# Nanobody variants against 7-carboxy-7-deazaguanine synthase

Target, 7-carboxy-7-deazaguanine synthase: MENKKFWSFSDSLLNDLCGLCGVVNVCYLALSKSQCTLQLAGCNFSCKGCFSSARAGAGRDVSVEDIVECMPLGRRVLIAGGEPTLQVRELLELLSLLRGRCVILSTNGYFLSDRVVEGLFGSEVHLDLKAYTESIHREYTGRSNLPVLEAVERLHRYSVDFEVETVLIPGVVDSSEIERVAEFLSSISRDISLRIIRYVPVNGFSRRPTVEELEIAVALAERHLSYVTTSVEVRNHPVGGRVKIFF

Starting nanobody, numbered sequentially along the chain: QVQLQESGGGLVQAGGSLRLSCTTSGFIRSNAVLSWFRQAPGEEREFVGAISSDGVFRYYADSVKGRFTISRDNAKNTFYLQMNSLKTEDTAVYYCAASGRKRTNGDRPEGYAYWGQGTQVTVSS

All structures, and the effect of every substitution, were predicted by computation rather than measured.

Trial 1. Carrying G106L, the binder was predicted to be weaker than the template, here the starting design. Gly106 in CDR3 had made a backbone-to-backbone hydrogen bond with target Phe121, whereas the leucine variant could not be placed reliably. Such a close approach may need glycine's small size or flexibility.

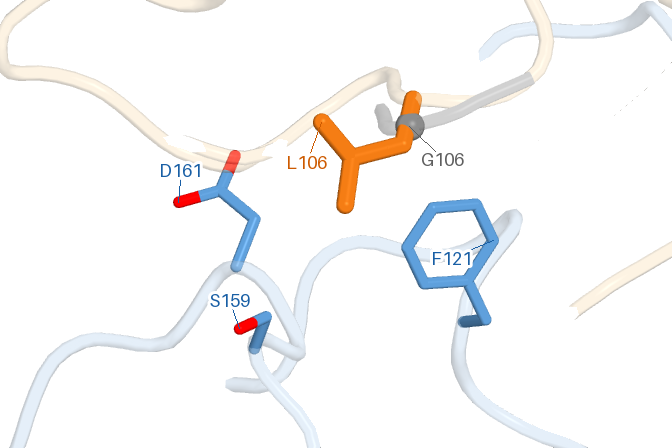
G106L laid onto the template's pose near target Phe121, Ser159 and Asp161, with the old side chain gray, the new one orange and target residues blue. These views use one predicted model apiece and draw its polar contacts as dashes; the text follows the consensus of the predictions, so the two can differ.

Trial 2. For the N105G/R108Q variant, binding was expected to be far weaker than the template's. In CDR3, Asn105 and Arg108 had hydrogen-bonded to the backbone of target Gly122 and Gly100, respectively. The variant had no dependable pose, perhaps because shortening either side chain loosened the hold on these target loops.

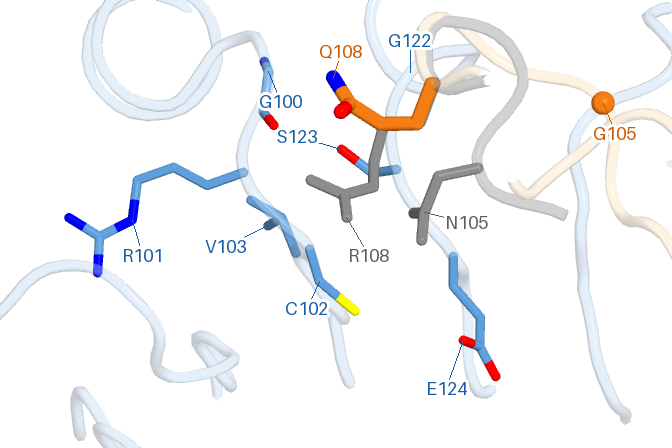
N105G/R108Q laid onto the template's pose near target Gly100 and Gly122.

Trial 3. I'd call D107F a big winner for predicted binding, and it became the template. Asp107 in CDR3 had only grazed target Arg99, Phe121 and Gly122, while phenylalanine settled against the last two. An aromatic ring probably suited this nonpolar patch better than a carboxylate, which is costly to strip of water. The pose also shifted: binder Ser30 and Asn31 gained hydrogen bonds to target His156 and Ser159, and binder Ser52 met target Phe121. In exchange, binder Phe47 left target Phe121, binder Phe57 left target Arg157, and binder Tyr59 lost its bond to the backbone of target Tyr158.

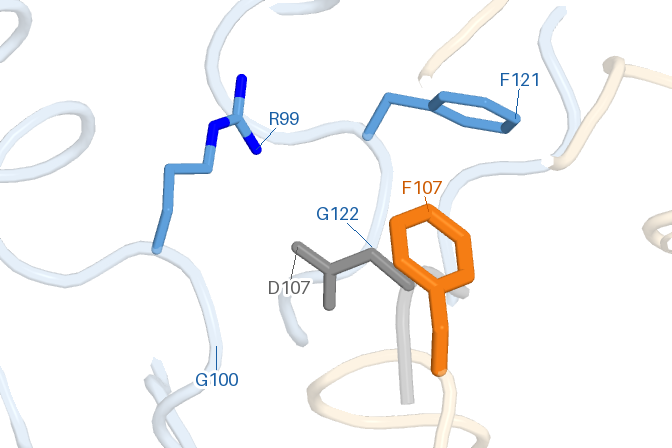
D107F beside target Arg99, Phe121 and Gly122.

Trial 4. With S53N/R58M in CDR2, the binder was modelled as weaker than the template. Ser53 had hydrogen-bonded to target Ser159 through both backbone and side chain, and asparagine kept only the backbone bond. Position 58 stayed at the fringe of target Phe121. New polar contacts from binder Tyr59, Tyr60 and Asp62 to target Arg99 apparently did not compensate, and either substitution could have been responsible.

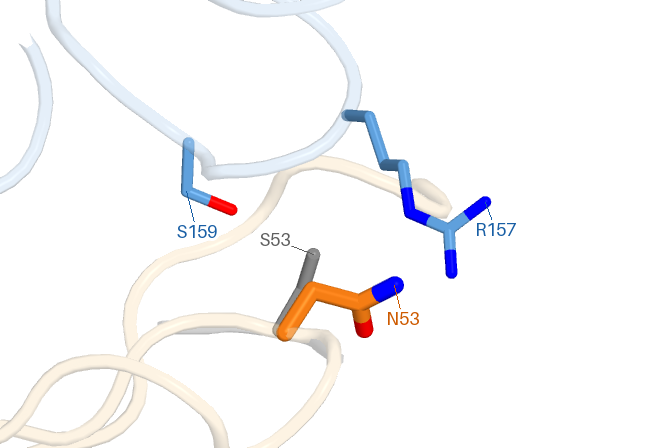
S53N beside target Arg157 and Ser159.

Trial 5. For S52A/F57V, the expectation was weaker binding than the template's. Ala52 in CDR2 still lay against target Phe121 and Tyr158, and Val57 kept those two and target Glu118 but no longer reached target Val117. Binder Tyr59 gained a hydrogen bond to target Arg99, but binder Asp54 and Val56 left target Tyr158, and binder Val33 left target Ser159. Trimming both side chains may have left the packing too loose.

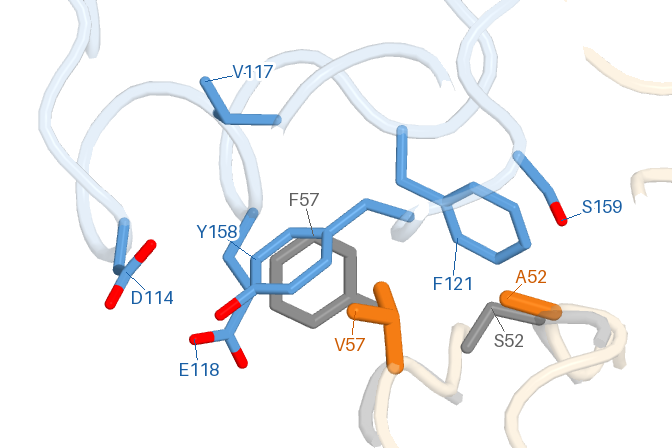
S52A/F57V near target Val117, Glu118, Phe121 and Tyr158.

Trial 6. I'd call F57V/Y59Q a predicted winner, and it became the template. Val57 again gave up target Val117, while Gln59 in CDR2 rested against target Arg99 and Phe121 as tyrosine had. Binder Asp62 gained a salt bridge to target Arg99, although binder Lys65 brought a like charge nearby, and binder Val33 and Asp54 lost the same contacts as in trial 5. Since both trials included F57V, the accompanying substitution made the difference between them, possibly helped here by the salt bridge.

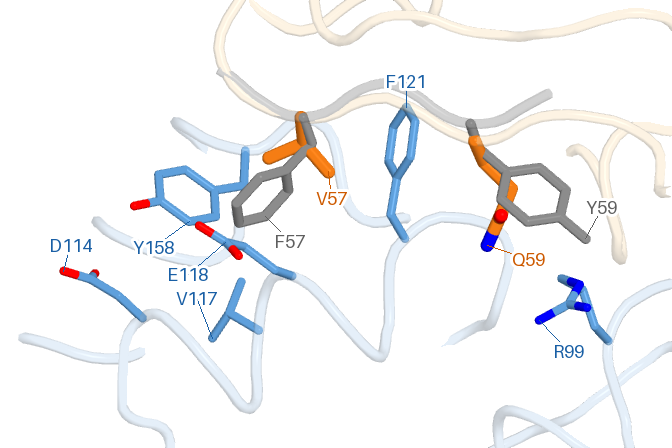
F57V/Y59Q near target Arg99, Glu118, Phe121 and Tyr158.

Trial 7. Carrying R58S/Q59Y, the binder was predicted to be weaker than the template. Position 58 remained marginal, and the restored tyrosine touched the same target residues as glutamine. Binder Asn105 gained a bond to the backbone of target Val103, and binder Lys65 was no longer close to target Arg99. However, the Asp62 salt bridge disappeared, as did a hydrogen bond from the backbone of binder Ala32 to target Ser159, and these losses may have mattered more.

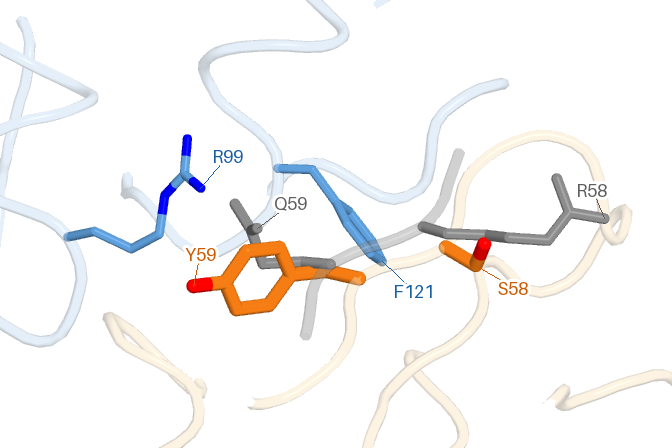
R58S/Q59Y beside target Arg99 and Phe121.

Trial 8. For the V57H/R108Y variant, binding was expected to fall far below the template's. His57 kept target Glu118 and Tyr158 but lost target Phe121. Binder Tyr108 bonded to the backbone of target Gly100, where arginine by now had no consistent contact. Despite further gains by binder Arg29 and Asn105, binder Ala32, Ser52 and Gln59 lost their contacts with target Ser159, Tyr158 and Arg99, respectively. I suspect a poorer fit of CDR2 around the aromatic pair outweighed the gains.

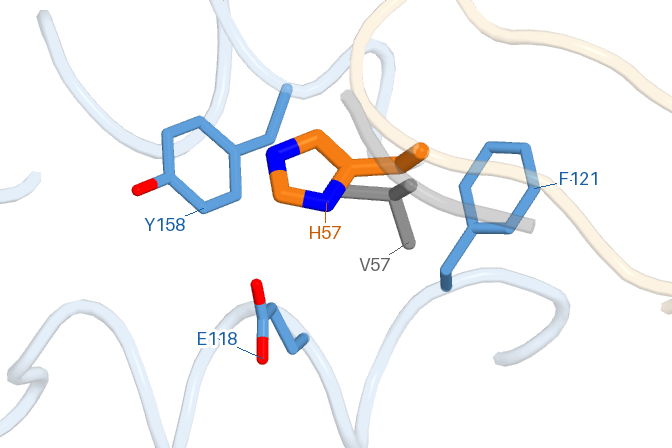
V57H beside target Glu118, Phe121 and Tyr158.

Trial 9. I'd call S52I/R58K a heavy loser for predicted binding against the template. Binder Ser52 had sat against target Phe121 and Tyr158, and the variant found no convincing placement. Lysine preserved the charge at a peripheral position, so crowding by the branched isoleucine seemed the likelier cause, though it was not tested alone.

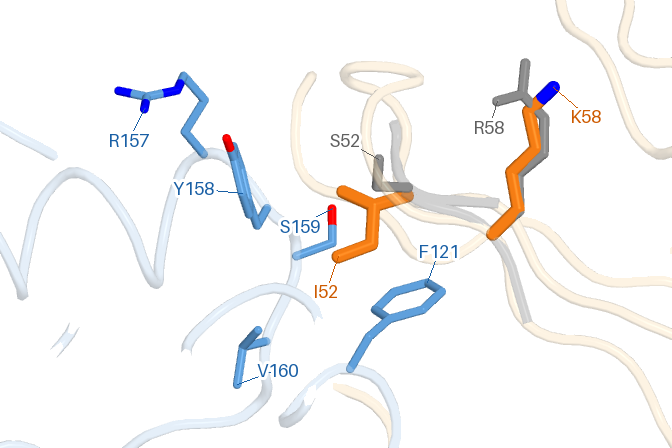
S52I/R58K laid onto the template's pose near target Phe121 and Tyr158.

Trial 10. With V33Y, the binder was modelled as far weaker than the template. Val33 in CDR1 had made a nonpolar contact with target Phe121, and with tyrosine the pose became uncertain. A space that suited valine probably could not take a phenol ring.

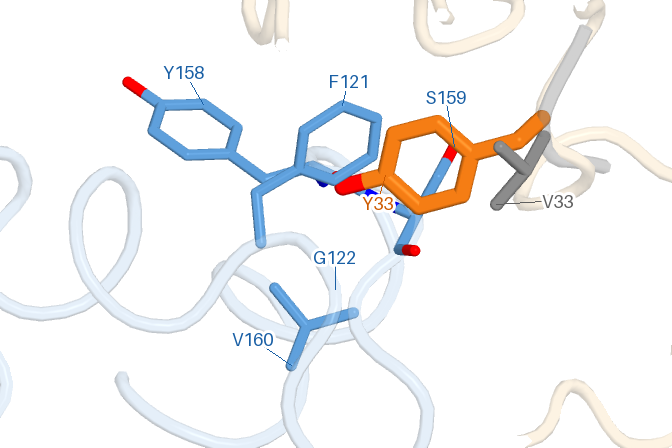
V33Y laid onto the template's pose near target Phe121, Tyr158 and Ser159.

Trial 11. For S52R/R58Y, the expectation was far weaker binding than the template's. No trustworthy pose emerged. Binder Arg58 had only brushed the target, whereas arginine at 52 put a long, charged side chain where serine had fitted against target Phe121 and Tyr158, again suggesting limited room.

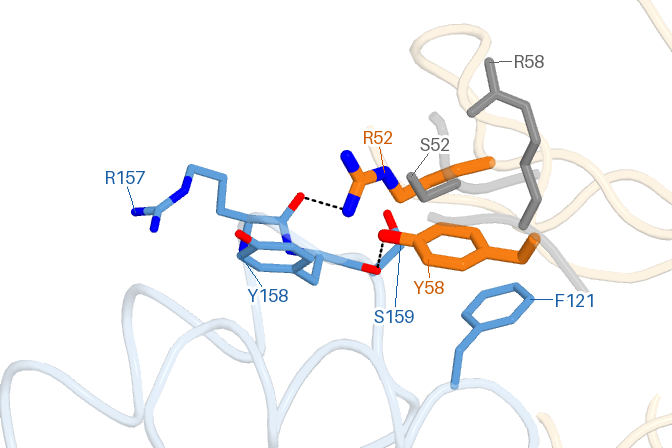
S52R/R58Y near target Phe121, Arg157 and Tyr158.

Trial 12. I'd call V57F/N105Y a large predicted loss relative to the template. Binder Phe57 recovered target Val117 and binder Asp54 regained target Tyr158, but Tyr105 made no lasting contact where asparagine had leaned on target Cys102. Binder Ala32 also lost its bond to target Ser159, and binder Ser52 left target Tyr158. One or both rings may have unseated the neighboring contacts.

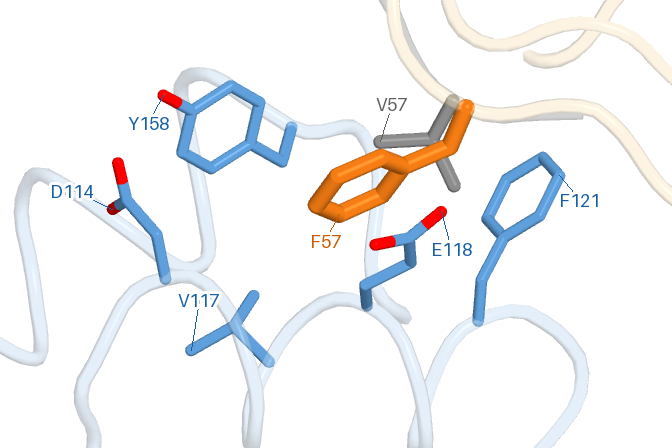
V57F beside target Val117, Glu118, Phe121 and Tyr158.

Trial 13. Carrying S53W/D54A in CDR2, the binder was predicted to be stronger than the template, and replaced it. Trp53 kept the backbone hydrogen bond to target Ser159, which requires no particular side chain, while Ala54 only skimmed target Arg157, against which aspartate had rested. These contacts did not explain the gain.

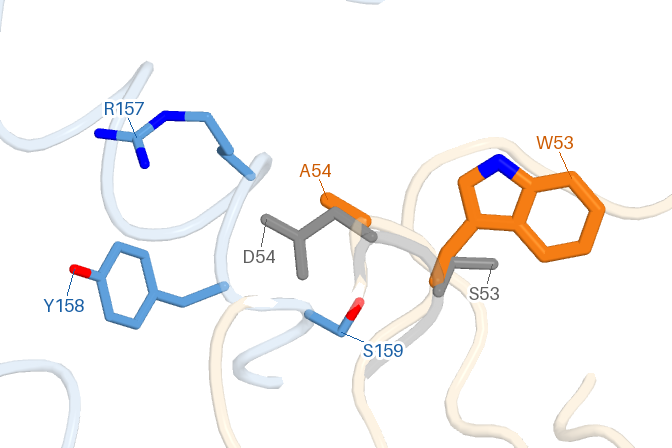
S53W/D54A beside target Arg157, Tyr158 and Ser159.

Trial 14. For the S52D/N105Y variant, binding was expected to be far weaker than the new template's. Binder Ser52 had contacted target Phe121 and Tyr158, and binder Asn105 target Cys102, but the variant could not be positioned with confidence. Burying a carboxylate against aromatic rings or adding bulk at 105 could each account for this.

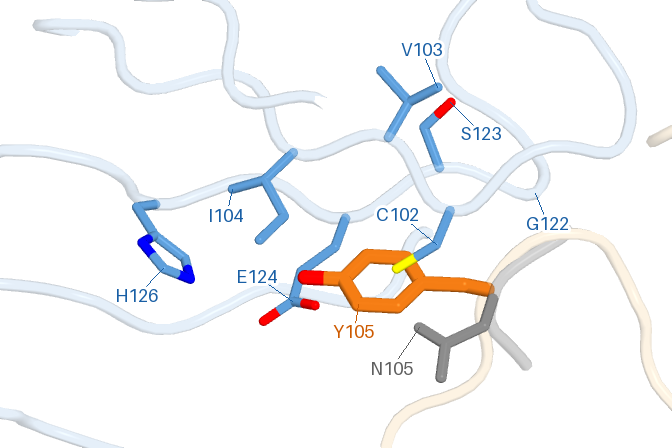
N105Y laid onto the template's pose near target Cys102, Val103 and Gly122.

Trial 15. I'd call R58Y/R103Y a heavy loser for computed binding against the template. Arg103 in CDR3 had lain along target Glu124, Asp161 and Phe162, forming a salt bridge with the glutamate. The variant had no reliable pose. Losing a positive charge at this acidic patch was a plausible cause, although R58Y, at the interface's edge, had also been part of the large loss in trial 11.

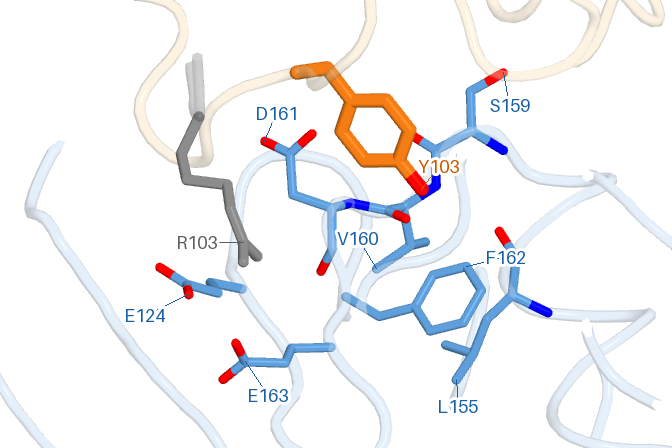
R103Y laid onto the template's pose near target Glu124, Asp161 and Phe162.

Trial 16. With A50Y/S52V, the binder was modelled as far weaker than the template. Ala50 and Ser52 in CDR2 had both nestled against target Phe121, and enlarging them left the placement unresolved. The added bulk probably took space that the target's ring needed.

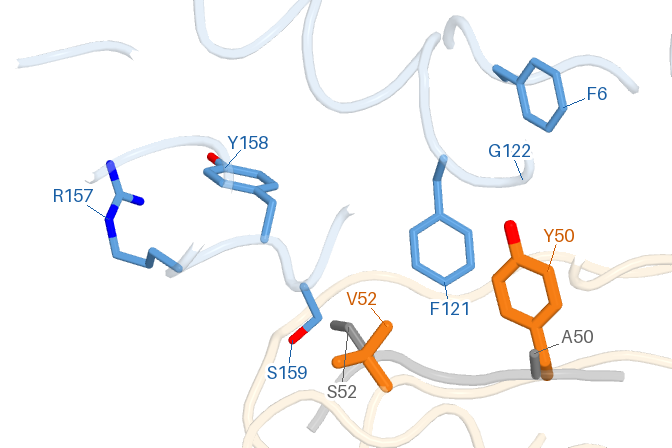
A50Y/S52V near target Phe121, Gly122 and Tyr158.

Trial 17. For S30H/V33I in CDR1, the expectation was weaker binding than the template's. His30 lost serine's hydrogen bond to target His156 and only grazed target Ser159, while Ile33 stayed against target Phe121. Either the missing bond or the extra methyl group could have contributed.

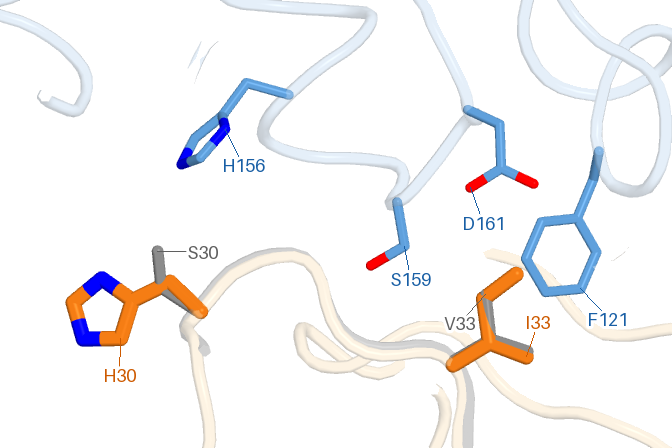
S30H/V33I near target Phe121, His156 and Ser159.

The best design overall was that of trial 13, which carried S53W/D54A/F57V/Y59Q/D107F. It had a confidently modelled interface and was predicted to bind far better than the starting nanobody.

Final sequence: QVQLQESGGGLVQAGGSLRLSCTTSGFIRSNAVLSWFRQAPGEEREFVGAISWAGVVRQYADSVKGRFTISRDNAKNTFYLQMNSLKTEDTAVYYCAASGRKRTNGFRPEGYAYWGQGTQVTVSS

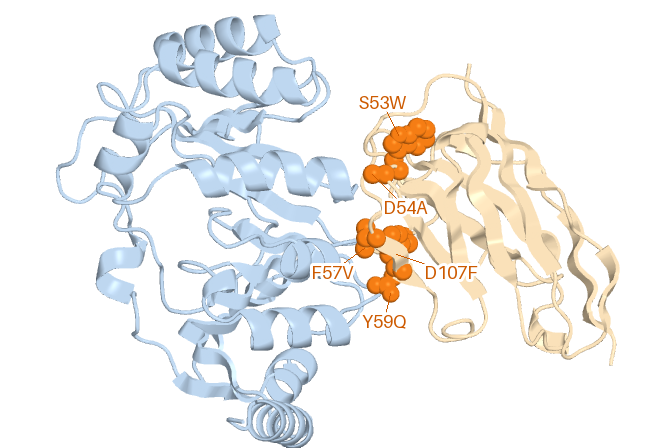
The final complex, with the target pale blue, the binder pale orange and side chains that differ from the start as orange spheres.

The predictions favored a binder that enclosed target Phe121 and also covered target Tyr158. That meant phenylalanine at binder position 107, the only gain traced to a single substitution, together with compact side chains at Val33, Ala50 and Ser52. Binder Val57 with Gln59, and Trp53 with Ala54, were favored as pairs. Around this core, the preferred design kept binder Gly106 against the target backbone, binder Ser30 bonded to target His156, and backbone bonds from CDR1 and CDR2 to target Ser159. In CDR3, Arg103 paired with target Glu124, Thr104 bonded to target Asp161, and Arg101 to target Asp191 and Ser193. The clearest things to avoid were tyrosine at binder position 33 and leucine at 106. Paired substitutions also argued against bulk at 50, bulk or charge at 52, and replacing binder Arg58, Arg103 or Asn105.